# A minibinder for the molybdopterin synthase sulfur carrier subunit

Our target is the molybdopterin synthase sulfur carrier subunit from Agaricomycotina: MKPITVLYFASIRTHLGIEQESFPAPSTLSKVKAEIVSRHPDDKTKSILEGCMWSVGDEMADEDEDGDKEIKGGVVVAVIPPVSGG

We start from this 93-residue minibinder: SMARRLAKLFRQLIARRKKRLKEERARVKAEFGEKGDPEAVARLNRFESVNRFGEEVFEESNGTAEVNRAKIDYLLDGGAPESRARLLEAAAQ

The predicted pose of the binder on its target:
């Protein structure tokens, strides 16, 4: 099964130094977020992810509402950090 | 393709940013009157200029995955000078 591809942008891309990362499929948004934190356990990564938005399969997603929905192989997930406070 | 996915994401982000801008301008006008608070108005004008520049580059470029990623980063970095420069360099390739 094709992996889930996570795309990193802006502050999270800069912080991690990578533009994307592959994760096992199938999964859920909650599991993907947890796996990102597991692979990158520093406090800054956790902080950025707490404030971010997500896109799943070309649609904006809400972690609270969509966190447990299945994500199939080949789906692209985007990590969308908030614009800085200014 | 990745290029098309990123183009769609950009369009979704710009649409959300335009909606947010409209809502924030209405809120500032309601709270501070027609002239608004100068600092809040200036912030919203900068936010709008980032949207406008991003759309101009989006319409003028070849739409490769690299350029489309740079467009998205530009929006999310709030139009930071470094992100603007990287976007222009990518679009010129």
């Amino acid at each position: 099964m094709k992996p889930i591809t996570v795309l990193y942008f802006a502050s999270i891309r800069t912080h991690l130094g990578i533009e994307q990362e592959s994760f096992p499929a199938p999964s859920t948004l909650s599991k993907v977020k947890a796996e990102i934190v597991s692979r990158h356990p520093d406090d800054k990564t956790k902080s950025i992810l707490e404030g971010c938005m997500w896109s799943v399969g070309d649609e904006m997603a809400d972690e609270d509402e969509d966190g447990d929905k299945e994500i199939k192989g080949g789906v692209v997930v985007a990590v969308i950090p908030p614009v800085s406070g200014g | 393709s990745m290029a098309r996915r990123l183009a769609k994401l950009f369009r979704q982000l710009i649409a959300r940013r335009k909606k947010r801008l409209k809502e924030e301008r209405a809120r500032v006008k309601a709270e501070f009157g027609e002239k608004g608070d100068p600092e809040a108005v200036a912030r919203l004008n900068r936010f709008e200029s980032v949207n406008r520049f991003g759309e101009e580059v989006f319409e003028e470029s070849n739409g490769t995955a690299e350029v489309n990623r740079a467009k998205i980063d530009y929006l999310l970095d709030g139009g930071a000078p470094e992100s603007r420069a990287r976007l222009l360099e990518a679009a010129a390739q």

Let's look at the site. Binder helices 1 and 3 gather L6, L9, I72 and L76 around the target's F9, with target I80 alongside. On one flank, binder R5 and K8 pair with the target's acidic D58 and E59. On the other, binder R69 and D73 meet the target's Y8, A10, R13 and E19. All the structures and outcomes here come from a prediction model, and real binding may differ.

## The hydrophobic center and its flanks

Each variant is built on the best design so far, which we call the template. We begin with R5W and D73V, and the pair is predicted to bind worse. Both new side chains find nonpolar contacts, but the salt bridges to target D58 and R13 disappear, along with a hydrogen bond to the target's A10 backbone. Packing seems a poor exchange for those polar links.

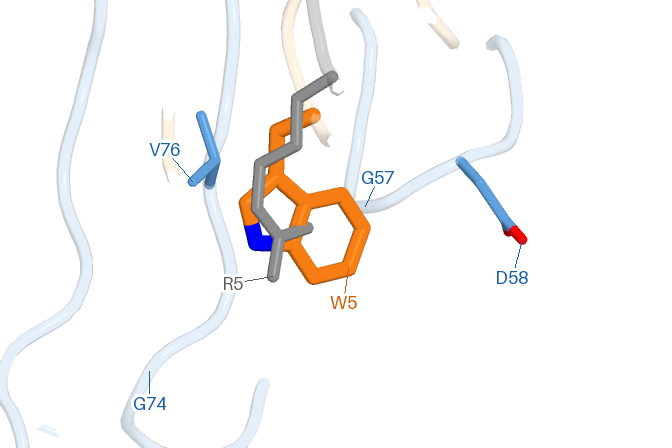
R5W is shown near target D58 and V76, with the old side chain gray, the new one orange and target residues blue. Only one of the repeated predictions is pictured each time, with dashes for its possible hydrogen bonds; the discussion ignores those that don't recur across predictions.

Next come L9M and R17I, which the calculation disfavors. Methionine keeps target F9 and I80 and adds target A78, while isoleucine settles against target V83. Binder R16 loses target M60, but the contacts offer no clear explanation.

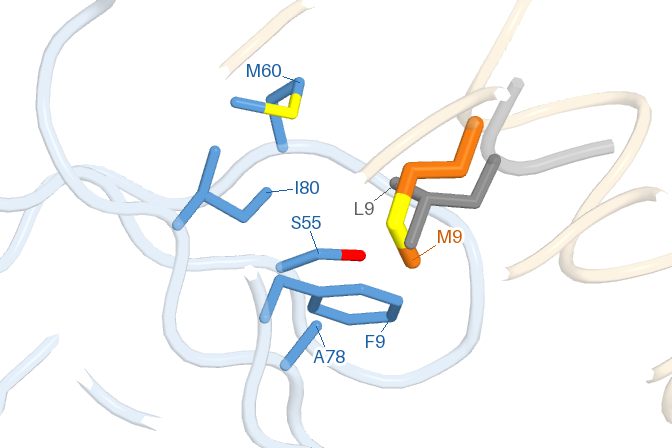
L9M appears among target F9, A78 and I80.

What about R5H with D77V? This variant is predicted to bind worse. Histidine trades the salt bridge with target D58 for a hydrogen bond and leaves target V76, while valine stays against target A10. Both substitutions remove a charge, and either could be responsible.

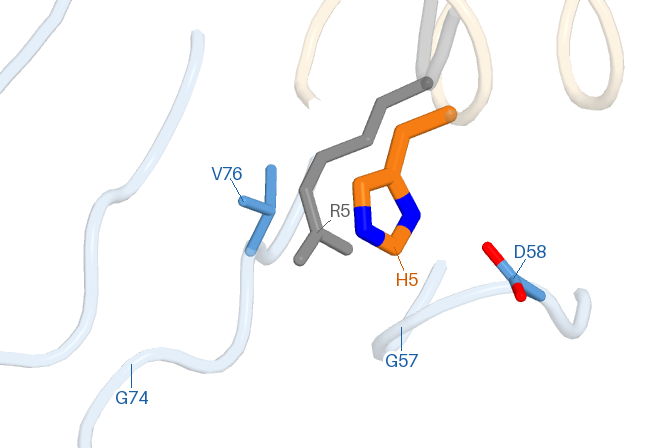
Here is R5H beside target D58 and V76.

D77E, on its own, is favored by the calculation and enters the template. Glutamate still rests on target A10 and now also forms a salt bridge with target R13. Its extra methylene probably gives the same charge the reach it needs.

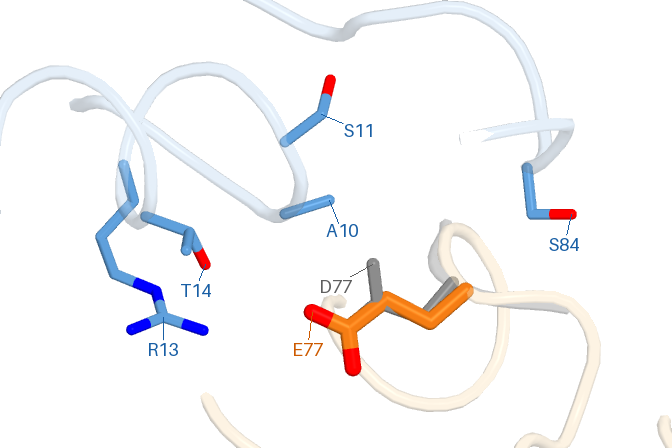
D77E is drawn with target A10, R13 and S84.

With A80S, predicted binding is essentially unchanged, so we keep the template. Neither alanine nor serine at this binder loop position makes lasting contact with the target.

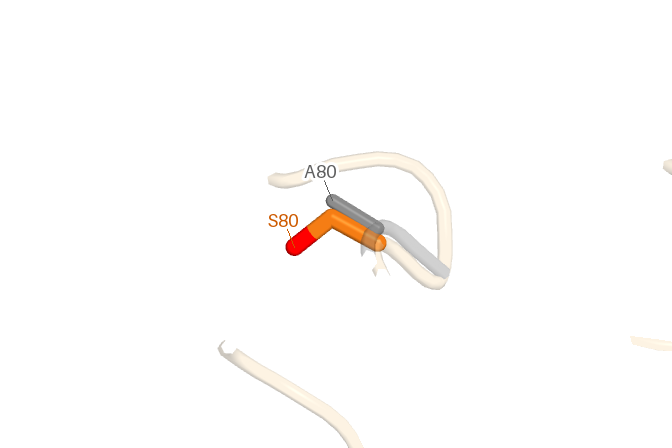
A80S is shown with no target residue close enough to draw.

## Around the target's strands

Now take M2R and R69A, a variant predicted to bind much worse. Binder R69 lies against target F9, hydrogen-bonds to the target's Y8 backbone and pairs with target E19, whereas alanine only grazes F9. Binder position 2 exchanges packing on target L7 for a hydrogen bond to target Q20. Losing R69 looks the costlier change, though the pair cannot establish that.

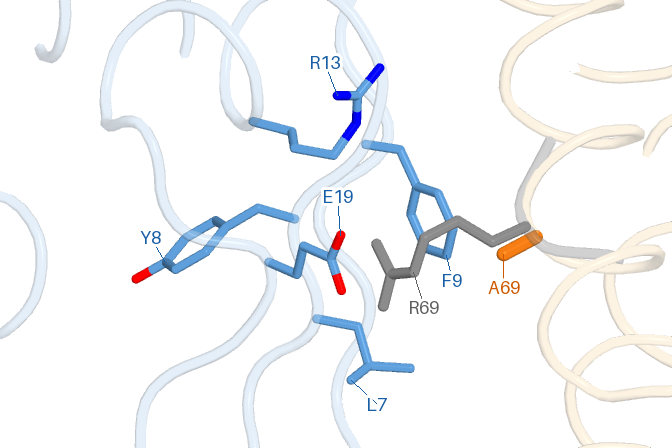
R69A faces target Y8, F9 and E19.

The calculation disfavors R5N combined with K8L. Both neutral replacements only brush the target, giving up the salt bridges to its D58 and E59 and a backbone hydrogen bond to D58. This acidic flank appears to prefer long, positive side chains.

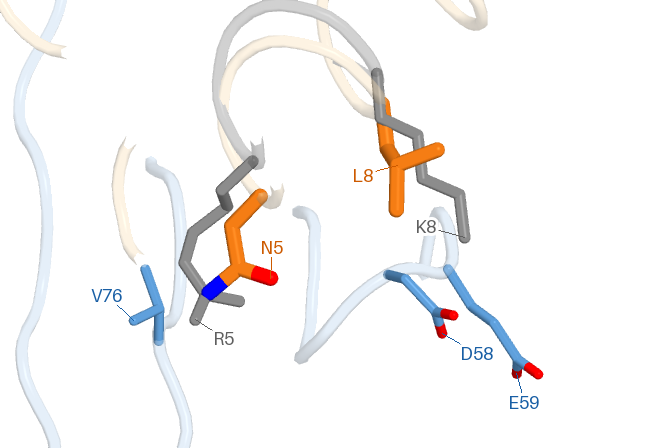
K8L and R5N are seen with target D58, E59 and V76.

The single substitution I72M is predicted to bind worse. Either side chain touches target F9, and binder Q12 even gains a hydrogen bond to the target's M60 backbone. The contacts don't account for the result; perhaps the stiffer isoleucine fits the ring better.

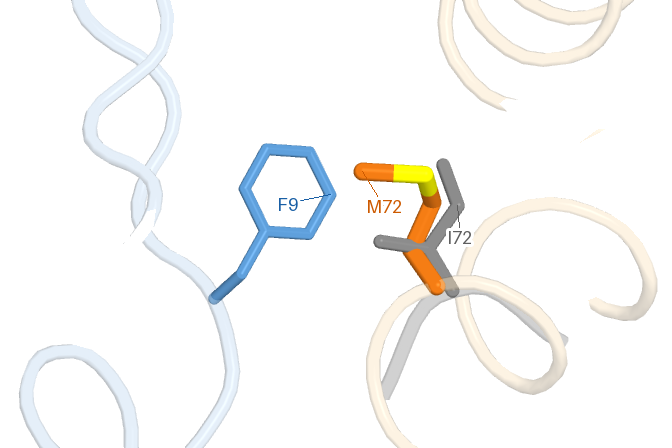
I72M sits next to target F9.

L6V together with E77T is strongly disfavored by the calculation. Valine no longer reaches target F9, and threonine cannot keep the salt bridge to target R13. Binder K8 also loses its polar links to target D58 and E59, so shortening these two residues seems to disturb both flanks.

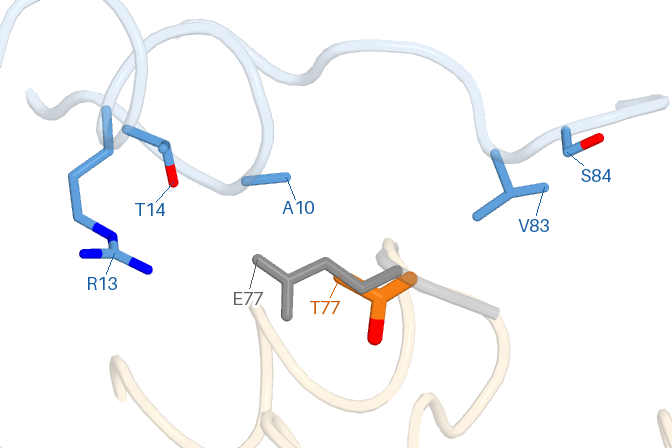
E77T is pictured with target A10, R13 and V83.

Suppose we make R5W, D73W and E77W at once. This variant is predicted to bind much worse, and the model cannot place it reliably on the target. The original residues form salt bridges with target D58 and R13, so lost charge and added bulk are both plausible causes.

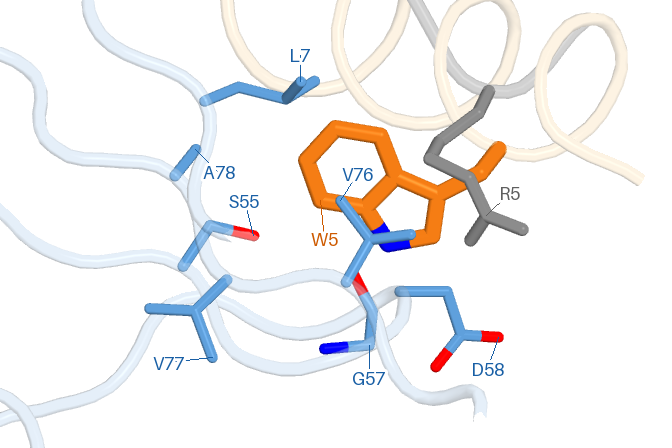
R5W is displayed with target L7, D58 and V76.

L9R alone is strongly disfavored by the calculation. Leucine nestles against target F9 and I80, but with arginine no dependable arrangement of the complex emerges. Burying a charge on that nonpolar surface is the likely problem.

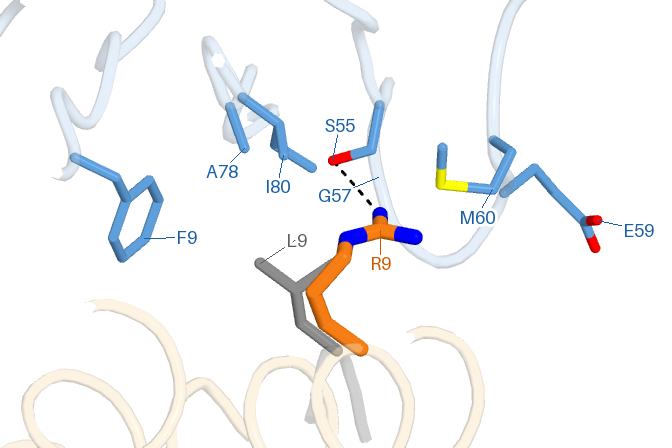
L9R is drawn among target F9, M60 and I80.

## The target's tail and the binder's scaffold

We turn to E24R, N45D and G78A. Together they are predicted to bind better, and all three join the template. Binder R24 makes a new hydrogen bond to the backbone of the target's terminal G86, binder A78 rests on target S84, and position 45 stays off the interface. Binder R17 also engages target V83 and G86, while binder L13 gains target M60. A firmer hold on the tail may explain the gain, but we can't credit any one substitution.

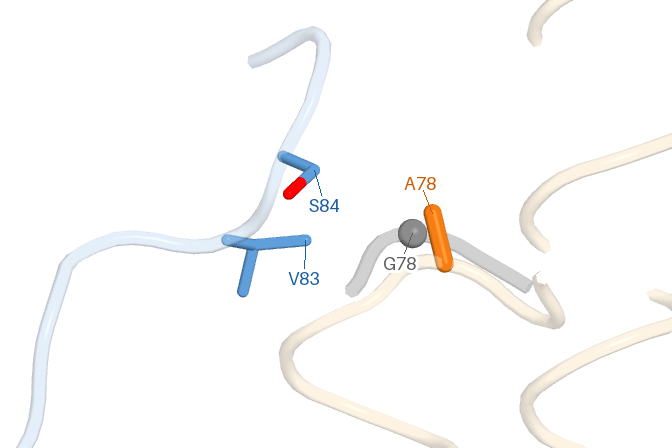
G78A lies beside target V83 and S84.

G54L with A80S is favored by the calculation, so we carry both forward. Neither position has a stable target contact before or after, and binder A78 loosens from target S84, so the interface doesn't explain this. Since A80S made little difference on an earlier template, one possibility is that replacing glycine with leucine steadies helix 2.

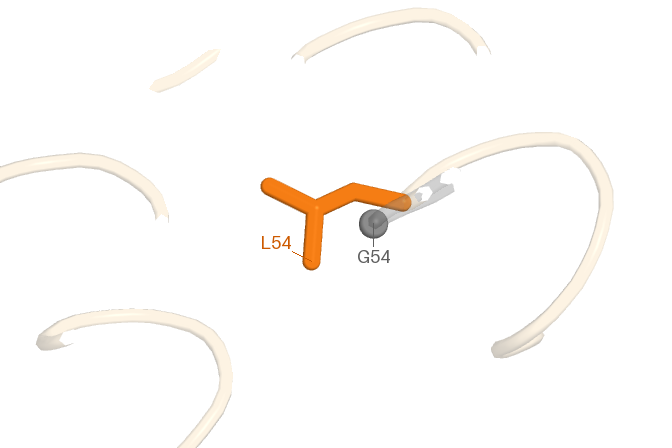
G54L appears with no target residue near enough to include.

R24M leaves predicted binding about the same, and the template keeps arginine. Methionine leans on target G86 in place of hydrogen-bonding to it, which suggests that a positive charge is optional here.

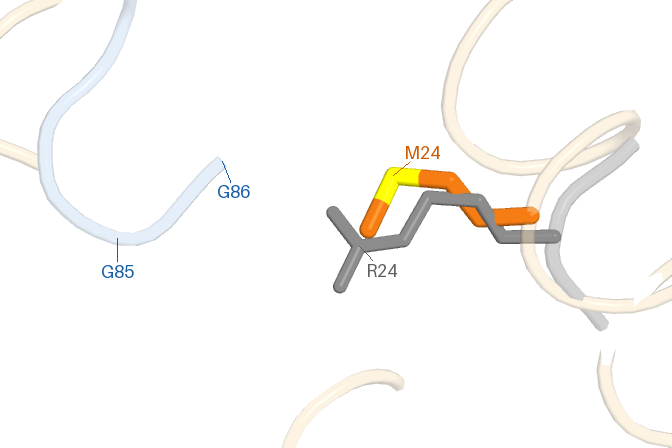
R24M is shown by target G85 and G86.

## The center and its neighbors

Consider R5V, L9Y and A78V, which are predicted to bind much worse. Tyrosine gains hydrogen bonds to target S55, G57 and V76 but abandons target F9 and I80. Binder V5 lacks the salt bridge to target D58, binder V78 still only skims the tail, and binder R17 loses its hydrogen bond to target G86. The new polar contacts apparently cannot repay these losses.

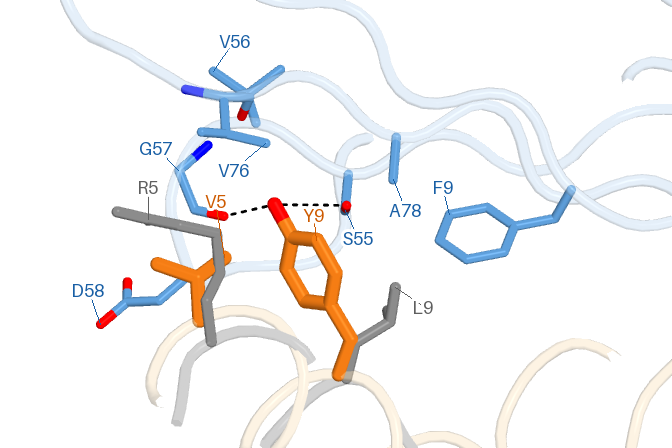
L9Y and R5V appear with target F9, S55, D58 and V76.

The calculation strongly disfavors L13V paired with F47I. Valine keeps target I80 but loses target M60, and isoleucine gives up the phenylalanine's contact with target G85. Binder Q12 and R16 pick up M60, yet the smaller side chains may leave the interface or the binder's own core poorly filled.

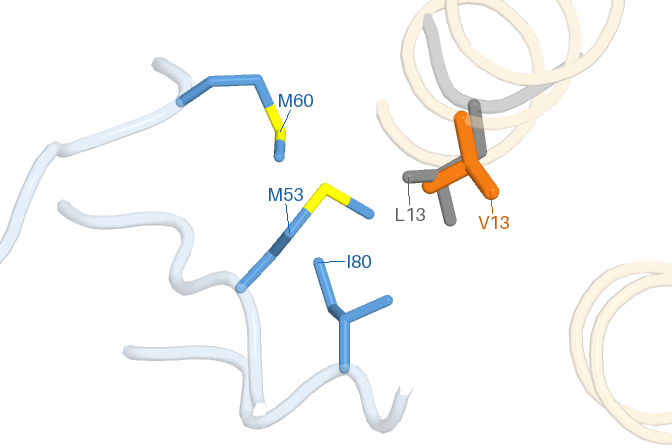
L13V is seen near target M53, M60 and I80.

## What this target wants

The best design carries E24R, N45D, G54L, D77E, G78A and A80S, and it is predicted to bind much better than the start, with a confidently modelled interface.

Here is its sequence: SMARRLAKLFRQLIARRKKRLKERRARVKAEFGEKGDPEAVARLDRFESVNRFLEEVFEESNGTAEVNRAKIDYLLEAGSPESRARLLEAAAQ

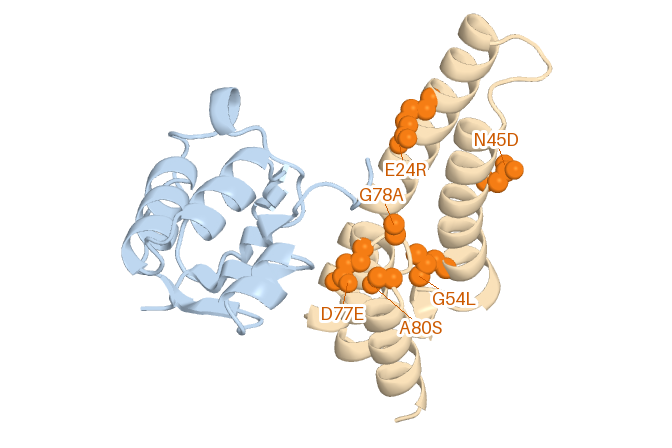
The whole complex shows the target in pale blue and the binder in pale orange, with side chains changed from the start as orange spheres.

At the center, the predictions favor aliphatic side chains: binder L6, L9, I72 and L76 around target F9, with binder L13 on target M60 and I80. On the flanks they favor complementary charges, with binder R5 and K8 facing target D58 and E59, binder R69 facing target E19, and binder D73 and E77 facing target R13. At position 77, glutamate is preferred to the shorter aspartate.

Along the target's tail, the favored design uses binder R17 and F47, with arginine or methionine serving about equally at position 24. Changes away from the interface may help too.

The predictions argue against a charge at binder position 9 or methionine at 72. They also disfavor combinations that neutralize the flanks or shrink the hydrophobic residues, even when new contacts appear elsewhere.